The target is an MmcQ/YjbR family DNA-binding protein.

Target sequence: MADWYDVARIAAALPETDEQTPRTWRVRKKRIAWERPLRKADLAALGADAPTGDILGVRVSDEGVKLALVADDPAVYFTTPHFDGYPIVLIRLAAIEPDELEELVTEAWLTQAPATLVEKFLADVQ

Starting nanobody, numbered sequentially along the chain: QVQLQESGGGLVQAGGSLRLSCAASGTEYTPFYMGWYRQAPGKERELVAGITSRGSTNYADSVKSRFTISRDNAKNTVYLQMNSLKPEDTAVYYCAARMRPSEGELYWGQGTQVTVSS

Predicted starting complex, target first:
């Protein structure tokens, strides 16, 4: 299962991505992944179903992608009313496999990085 | 072994539309990322649009809202719907695929010509 070391390792491989604030990763100044513990309002909204353990917030391309992830694997992905309408999914870090985590964090980077940086990352021209 | 085959290019009037397709073959795996690049004569190849296996997209600013990328993972095929075409969109369009997120080979198609007449 994944942990915070896995998040850091994955983010370190992405161009111009840093952790200026602990457990918050940004490409340049845009947040892509961060530690997001449940707050009082989240706990009240989720009730007995509130996940425990470490929670990672991750940027996705749109709310449709978020809802598809939650529907496909609710043991790993979830959301709260706080995030309704926002392209952000919450991940139970201990439940996600490292290879899947790599896909999600890389996707977050692809959505937030400037087009020129994405172009450089993807155009590994020999 | 991975091979990319583009189709759908051609000549179109300014304001018109084209739909490009690219099928990946020679692999059992779904590519993590597929996308389109373009290159006009004397210019560097530039990213047009890309899409991940989970549907996350990115676009060059110059084509935002005019172009739409989509993919069919069951067919390992990516599509580019190009609307409101301008003469400046004239280029050879190349399909590209990356099998893994952070490592691995980037594969390229042979390219298909798109020409937008004024």
């Amino acid at each position: 299962m994944a942990d915070w070391y896995d998040v850091a390792r994955i983010a370190a491989a992405l161009p111009e991505t840093d952790e200026q604030t602990p457990r918050t990763w940004r490409v340049r100044k845009k947040r892509i992944a961060w530690e997001r513990p449940l707050r009082k309002a989240d706990l009240a909204a989720l009730g007995a179903d509130a996940p425990t353990g470490d929670i990672l917030g991750v940027r996705v391309s749109d709310e449709g992608v978020k809802l598809a992830l939650v529907a496909d694997d609710p043991a790993v992905y979830f959301t709260t009313p706080h995030f309704d309408g926002y392209p952000i999914v919450l991940i139970r870090l201990a439940a996600i496999e490292p290879d899947e985590l790599e896909e999600l964090v890389t996707e977050a980077w692809l959505t937030q990085a400037p087009a020129t940086l994405v172009e450089k990352f993807l155009a590994d021209v020999q | 072994q991975v091979q990319l085959q583009e189709s759908g290019g051609g000549l179109v009037q300014a304001g018109g539309s084209l739909r490009l397709s690219c099928a990946a073959s020679g692999t059992e795996y779904t590519p993590f990322y597929m996308g389109w690049y373009r290159q006009a004569p004397g210019k560097e190849r530039e990213l047009v649009a890309g899409i991940t296996s989970r549907g996350s997209t990115n676009y060059a600013d110059s084509v935002k809202s005019r172009f739409t990328i989509s993919r069919d993972n069951a067919k390992n095929t990516v599509y580019l719907q190009m609307n409101s075409l301008k003469p400046e969109d004239t280029a050879v369009y190349y399909c590209a695929a990356r099998m893994r997120p952070s490592e691995g080979e980037l594969y390229w198609g042979q390219g298909t010509q798109v020409t937008v007449s004024s």

The structures and binding effects described here all come from prediction, so they are plausible estimates and not measurements.

## Y33Q in CDR1

Can glutamine stand in for the binder's Y33, whose ring lies against the target's L110 and L122? The calculation strongly disfavors Y33Q, and the starting sequence remains the working design. The variant has no reliable predicted arrangement on the target. Glutamine is smaller and more polar, and probably makes a poor cover for these leucines.

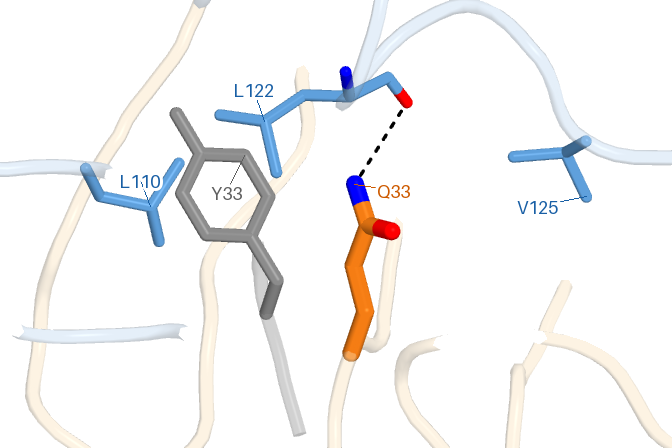
Y33Q near the target's L110, L122 and V125, with the old side chain in gray, the new one in orange and target residues in blue. Each close-up shows one of several predicted models, with close polar atoms joined by dashes; some don't hold up in repeat predictions, and the text doesn't count them.

## R54A in CDR2

The binder's R54 touches the target's L69, L104 and E107 and forms salt bridges with E100 and E103. What happens when it is trimmed to alanine? Predicted affinity is lower, so R54 stays. Alanine touches only E107, and the binder's S56 stops packing against that glutamate. The likely cost is losing both the positive charge and the reach to the leucines.

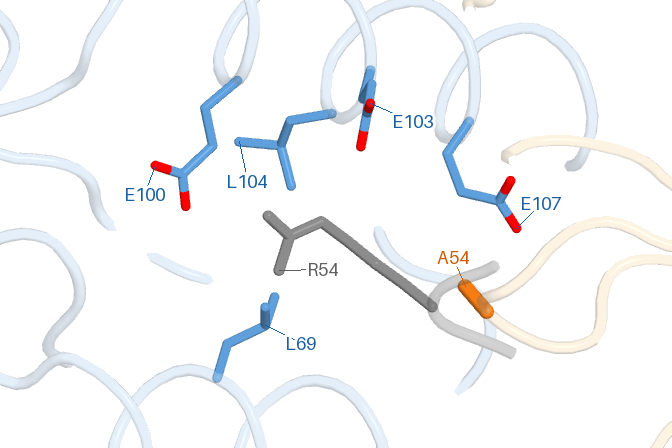
R54A with the target's L69, E100, E103, L104 and E107.

## R98I in CDR3

How does isoleucine fare in place of the binder's R98, which hydrogen-bonds to the backbone of the target's F121? The result is a large predicted loss, and the substitution is dropped. The complex cannot be modelled with confidence. Isoleucine's side chain has no hydrogen-bond donor, so an anchor near the end of the target's last helix may be gone.

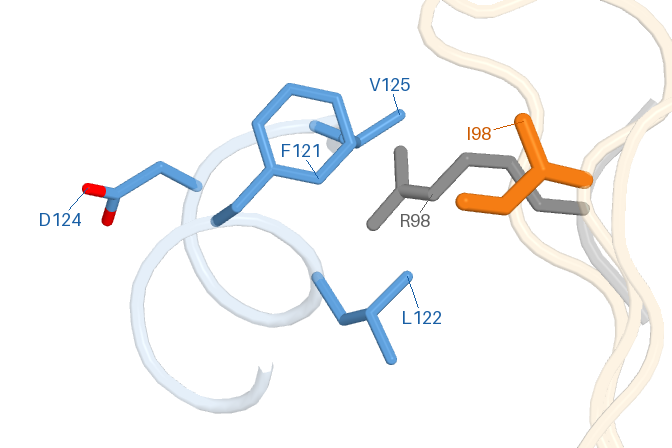
R98I with the target's F121, L122, D124 and V125.

## S56V in CDR2

The binder's S56 rests against the target's E107 and hydrogen-bonds to it. What does nonpolar valine do here? S56V brings a large predicted gain and enters the working design.

Valine gives up the hydrogen bond but touches both E107 and T111 of the target. Elsewhere, the binder's R54 gains a salt bridge to E107, while its N58 and R100 bond to the backbones of the target's L110 and D99, respectively. Valine probably fits this helix surface more closely, and it may leave E107 free to pair with arginine.

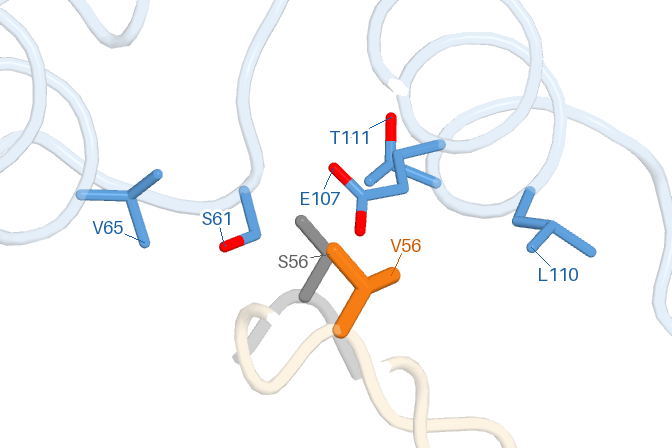
S56V with the target's S61, V65, E107, L110 and T111.

## R54F in CDR2

The binder's R54 now pairs with the target's E100, E103 and E107 and lies against L104. Can phenylalanine take over? The predicted effect is strongly negative, and arginine is retained.

F54 touches the target's L69, L104 and E107, and its backbone bonds to E107, but the salt bridges vanish. The binder shifts, and its framework residue Y37 loses hold of the target's L122 and A123. Nonpolar contact seems a poor trade for charge pairing among so many glutamates.

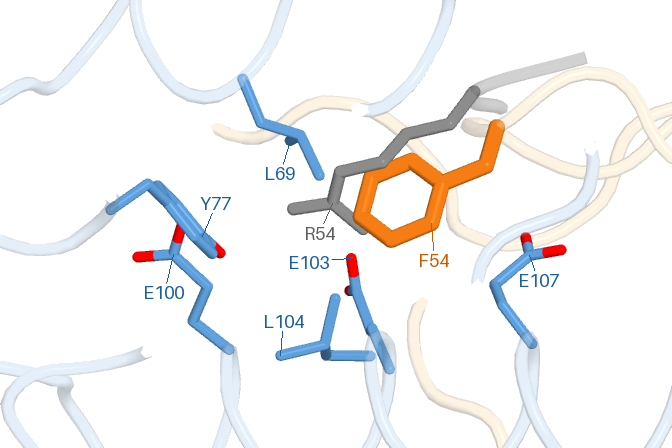
R54F with the target's L69, Y77, E100, E103, L104 and E107.

## P101H in CDR3

Is there room for histidine where the binder's P101 nestles against the target's E102, E103 and T106? Predicted affinity is much lower, so proline stays.

Histidine merely grazes E102. Despite some new contacts elsewhere, the binder's R100 lets go of the target's D99, and its R98 loses a bond to the target's L122 backbone. Proline's compact, rigid ring may both fit the helix and shape the loop that presents these arginines.

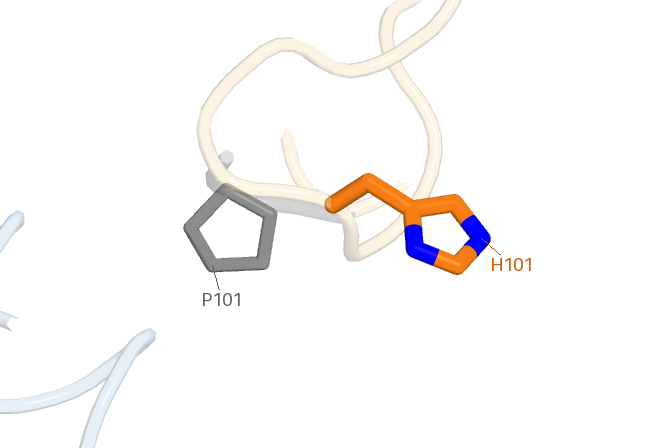
P101H, with the old binder laid onto the new pose and no target residue near enough to draw.

## R54K in CDR2

Can lysine, also positive, replace the binder's R54 in its salt bridges with the target's E100, E103 and E107? R54K is disfavored by the calculation and set aside.

Lysine touches the target's L69 and E107, with a backbone bond to the latter, but forms no salt bridge. The binder's L47 and N58 also lose hydrogen bonds. Taken with the alanine and phenylalanine variants, this suggests that the site wants arginine's broad guanidinium group, which can engage several carboxylates at once.

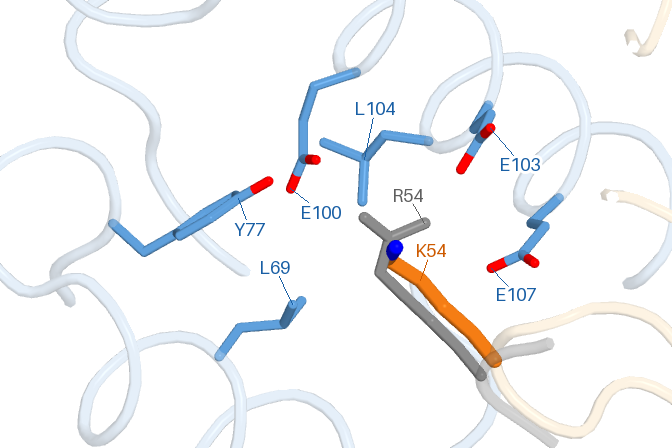
R54K with the target's L69, Y77, E100, E103, L104 and E107.

## V56I in CDR2

The binder's V56 sits against the target's E107 and T111. What does isoleucine's extra carbon do? It gives a predicted loss, and the working design keeps valine. Isoleucine touches only E107, and the binder's R98 loses its bond to the target's L122 backbone. Since serine also does less well, the spot appears to suit a nonpolar group of about valine's size.

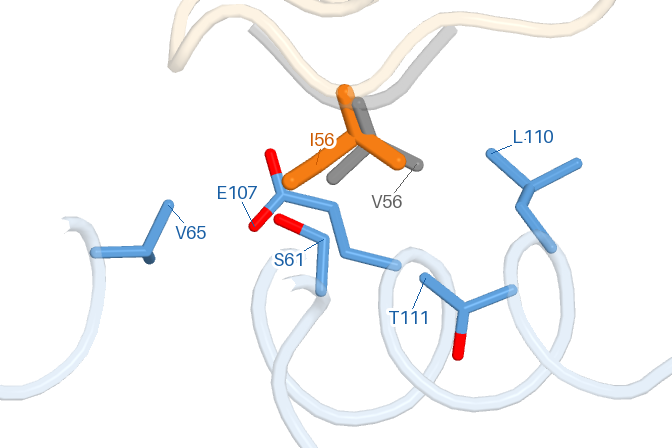
V56I with the target's S61, V65, E107, L110 and T111.

## F32N in CDR1

The ring of the binder's F32 spans the target's E103, T106, E107 and L110 along one helix. Can asparagine serve instead? The calculation goes heavily against F32N, which is discarded. No trustworthy binding geometry emerges. A short, polar side chain presumably cannot replace the broad nonpolar surface of the ring.

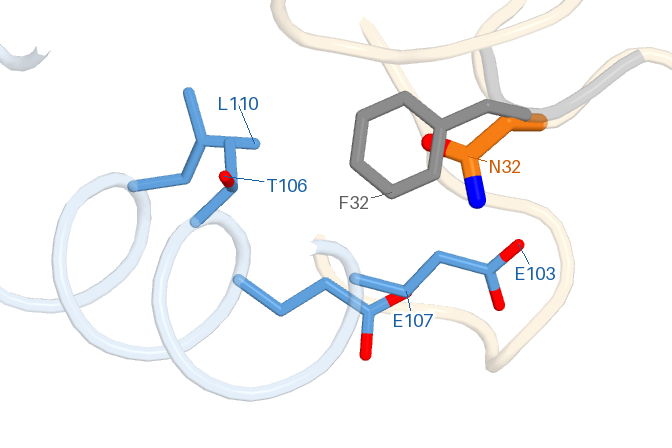
F32N with the target's E103, T106, E107 and L110.

## R100L in CDR3

What happens if leucine replaces the binder's R100, which bonds to the backbone of the target's D99 and forms salt bridges with E102 and E103? The predicted effect is negative, so R100 remains. Leucine finds no lasting contact, and the binder's R98 loses its bond to the target's L122. This acidic end of the helix probably offers little to an uncharged, oily side chain.

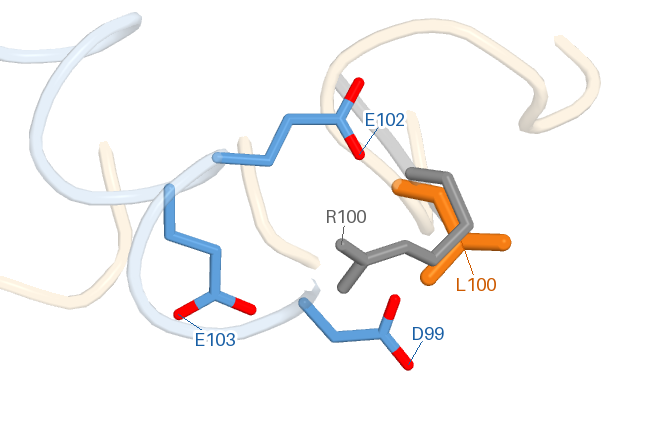
R100L with the target's D99, E102 and E103.

## R98F in CDR3

In the working design, the binder's R98 bonds to the backbones of the target's F121 and L122. How does an aromatic ring fare there? R98F produces a large predicted loss and is not carried forward.

Phenylalanine makes no consistent contact, and the binder moves. Its Y37 releases the target's L122 and A123, and its R100 loses the bond to the target's D99. As with isoleucine, the likely problem is that the side chain cannot donate hydrogen bonds to backbone carbonyls.

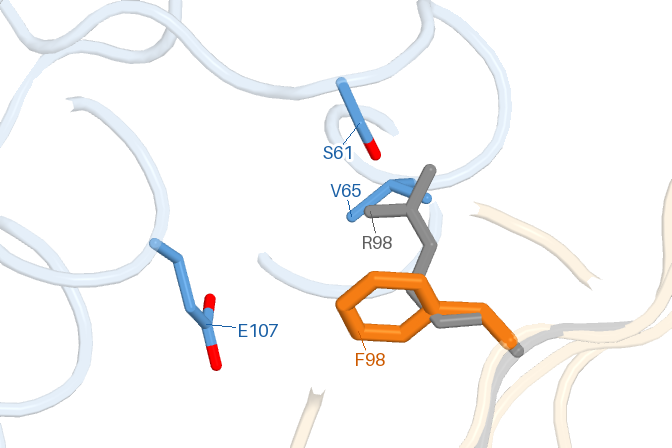
R98F, with the old binder laid onto the new pose and the target's S61, V65 and E107 drawn.

## N58Y in CDR2

The binder's N58 touches the target's V118 and bonds to the backbone of L110. What does the larger tyrosine make of this position? Predicted affinity is higher, and N58Y joins S56V in the working design.

The ring lies against the target's V118, E119 and L122, and tyrosine hydrogen-bonds to E119. The binder's L47 also reaches L122. Better coverage of this partly nonpolar helix seems to outweigh the losses, which include the bond to the target's L110 and the contact between that leucine and the binder's F32.

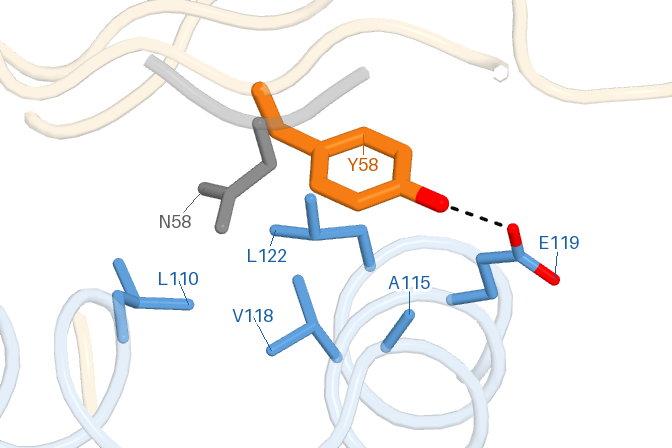
N58Y with the target's L110, A115, V118, E119 and L122.

## S53K in CDR2

The binder's S53 only brushes the target's E103 and E107. What changes with lysine? The calculation favors S53K, and the working design takes it on. Lysine lies against E103 and forms a salt bridge with it, while the binder's V56 gains contact with the target's L110. Length and positive charge probably let an underused position engage the acidic helix.

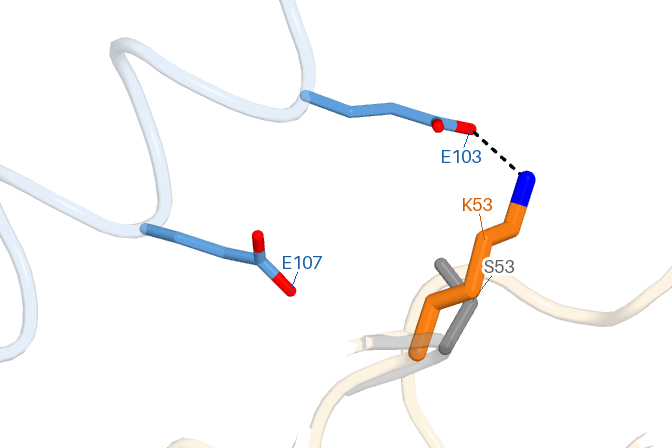
S53K with the target's E103 and E107.

## F32Y in CDR1

The binder's F32 now rests on the target's E103, T106 and E107. Does adding a hydroxyl matter? It does: the predicted loss is large, and phenylalanine stays.

Tyrosine keeps those contacts and adds a hydrogen bond to the E103 backbone. However, the binder's K53, R54 and V56 lose their packing against the target's E103, L104 and L110, respectively. Accommodating the hydroxyl may unsettle CDR2. Together with the asparagine result, this points to a site suited to a plain nonpolar ring.

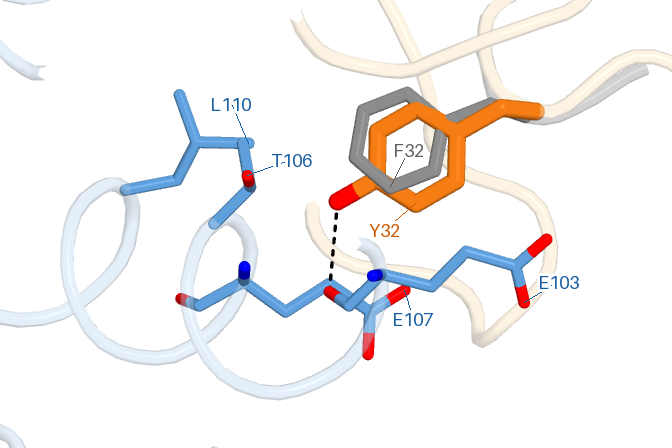
F32Y with the target's E103, T106, E107 and L110.

## L106V in CDR3

The binder's L106 touches D124 in the target's tail. What does shortening it to valine do? Predicted affinity is essentially unchanged, and the working design keeps leucine. Valine and the binder's W108 touch the target's V125, while the binder's R98 loses its bond to the target's F121. These changes may offset each other at the edge of the interface.

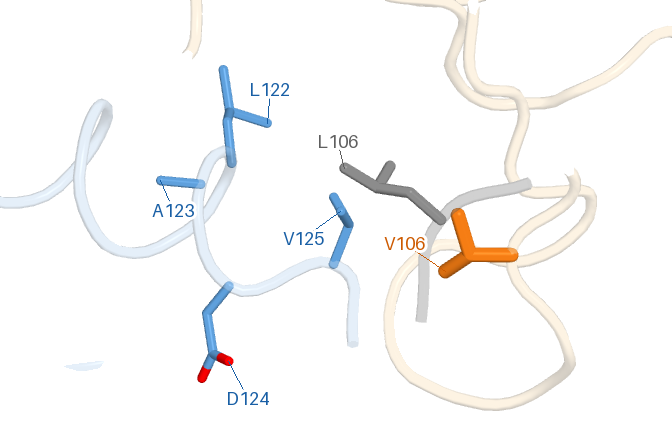
L106V with the target's L122, A123, D124 and V125.

## What this target wants

The best design combines S53K, S56V and N58Y, all in CDR2. It shows a large predicted gain over the start, with a confidently modelled interface.

Its sequence: QVQLQESGGGLVQAGGSLRLSCAASGTEYTPFYMGWYRQAPGKERELVAGITKRGVTYYADSVKSRFTISRDNAKNTVYLQMNSLKPEDTAVYYCAARMRPSEGELYWGQGTQVTVSS

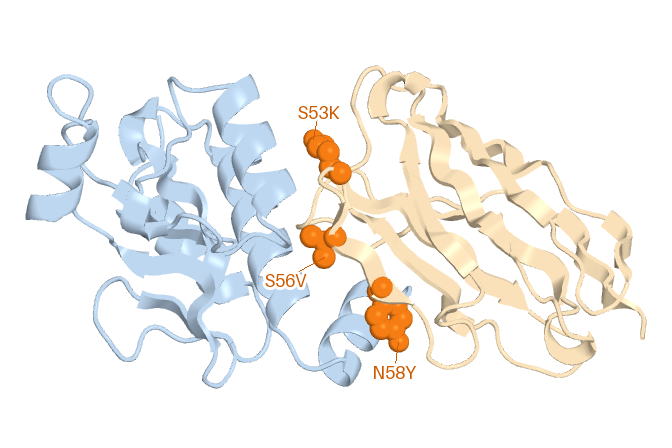
The final complex, with the target in pale blue, the binder in pale orange and the changed side chains as orange spheres.

Along the target's acidic helix, from D99 to T111, the predictions favor long, positive binder side chains: lysine at 53 and arginine at 54 and 100. Beside them, they favor closely fitting nonpolar residues: phenylalanine at 32, valine at 56 and proline at 101.

Around the target's V118 to A123, the predictions favor tyrosines at binder positions 33 and 58 to cover L122 and its surroundings, and arginine at 98 to bond to the backbone. The binder's T52, Y37 and L47 also make contacts but were never varied, while its position 106 accepts leucine or valine about equally.

The calculations argue against replacing the interface arginines, even with lysine at 54, against trading the rings at 32 and 33 for smaller polar groups, and against adding bulk to F32, V56 or P101. They also caution against chasing a single hydrogen bond: S56V gives one up and is favored, while F32Y adds one and is disfavored.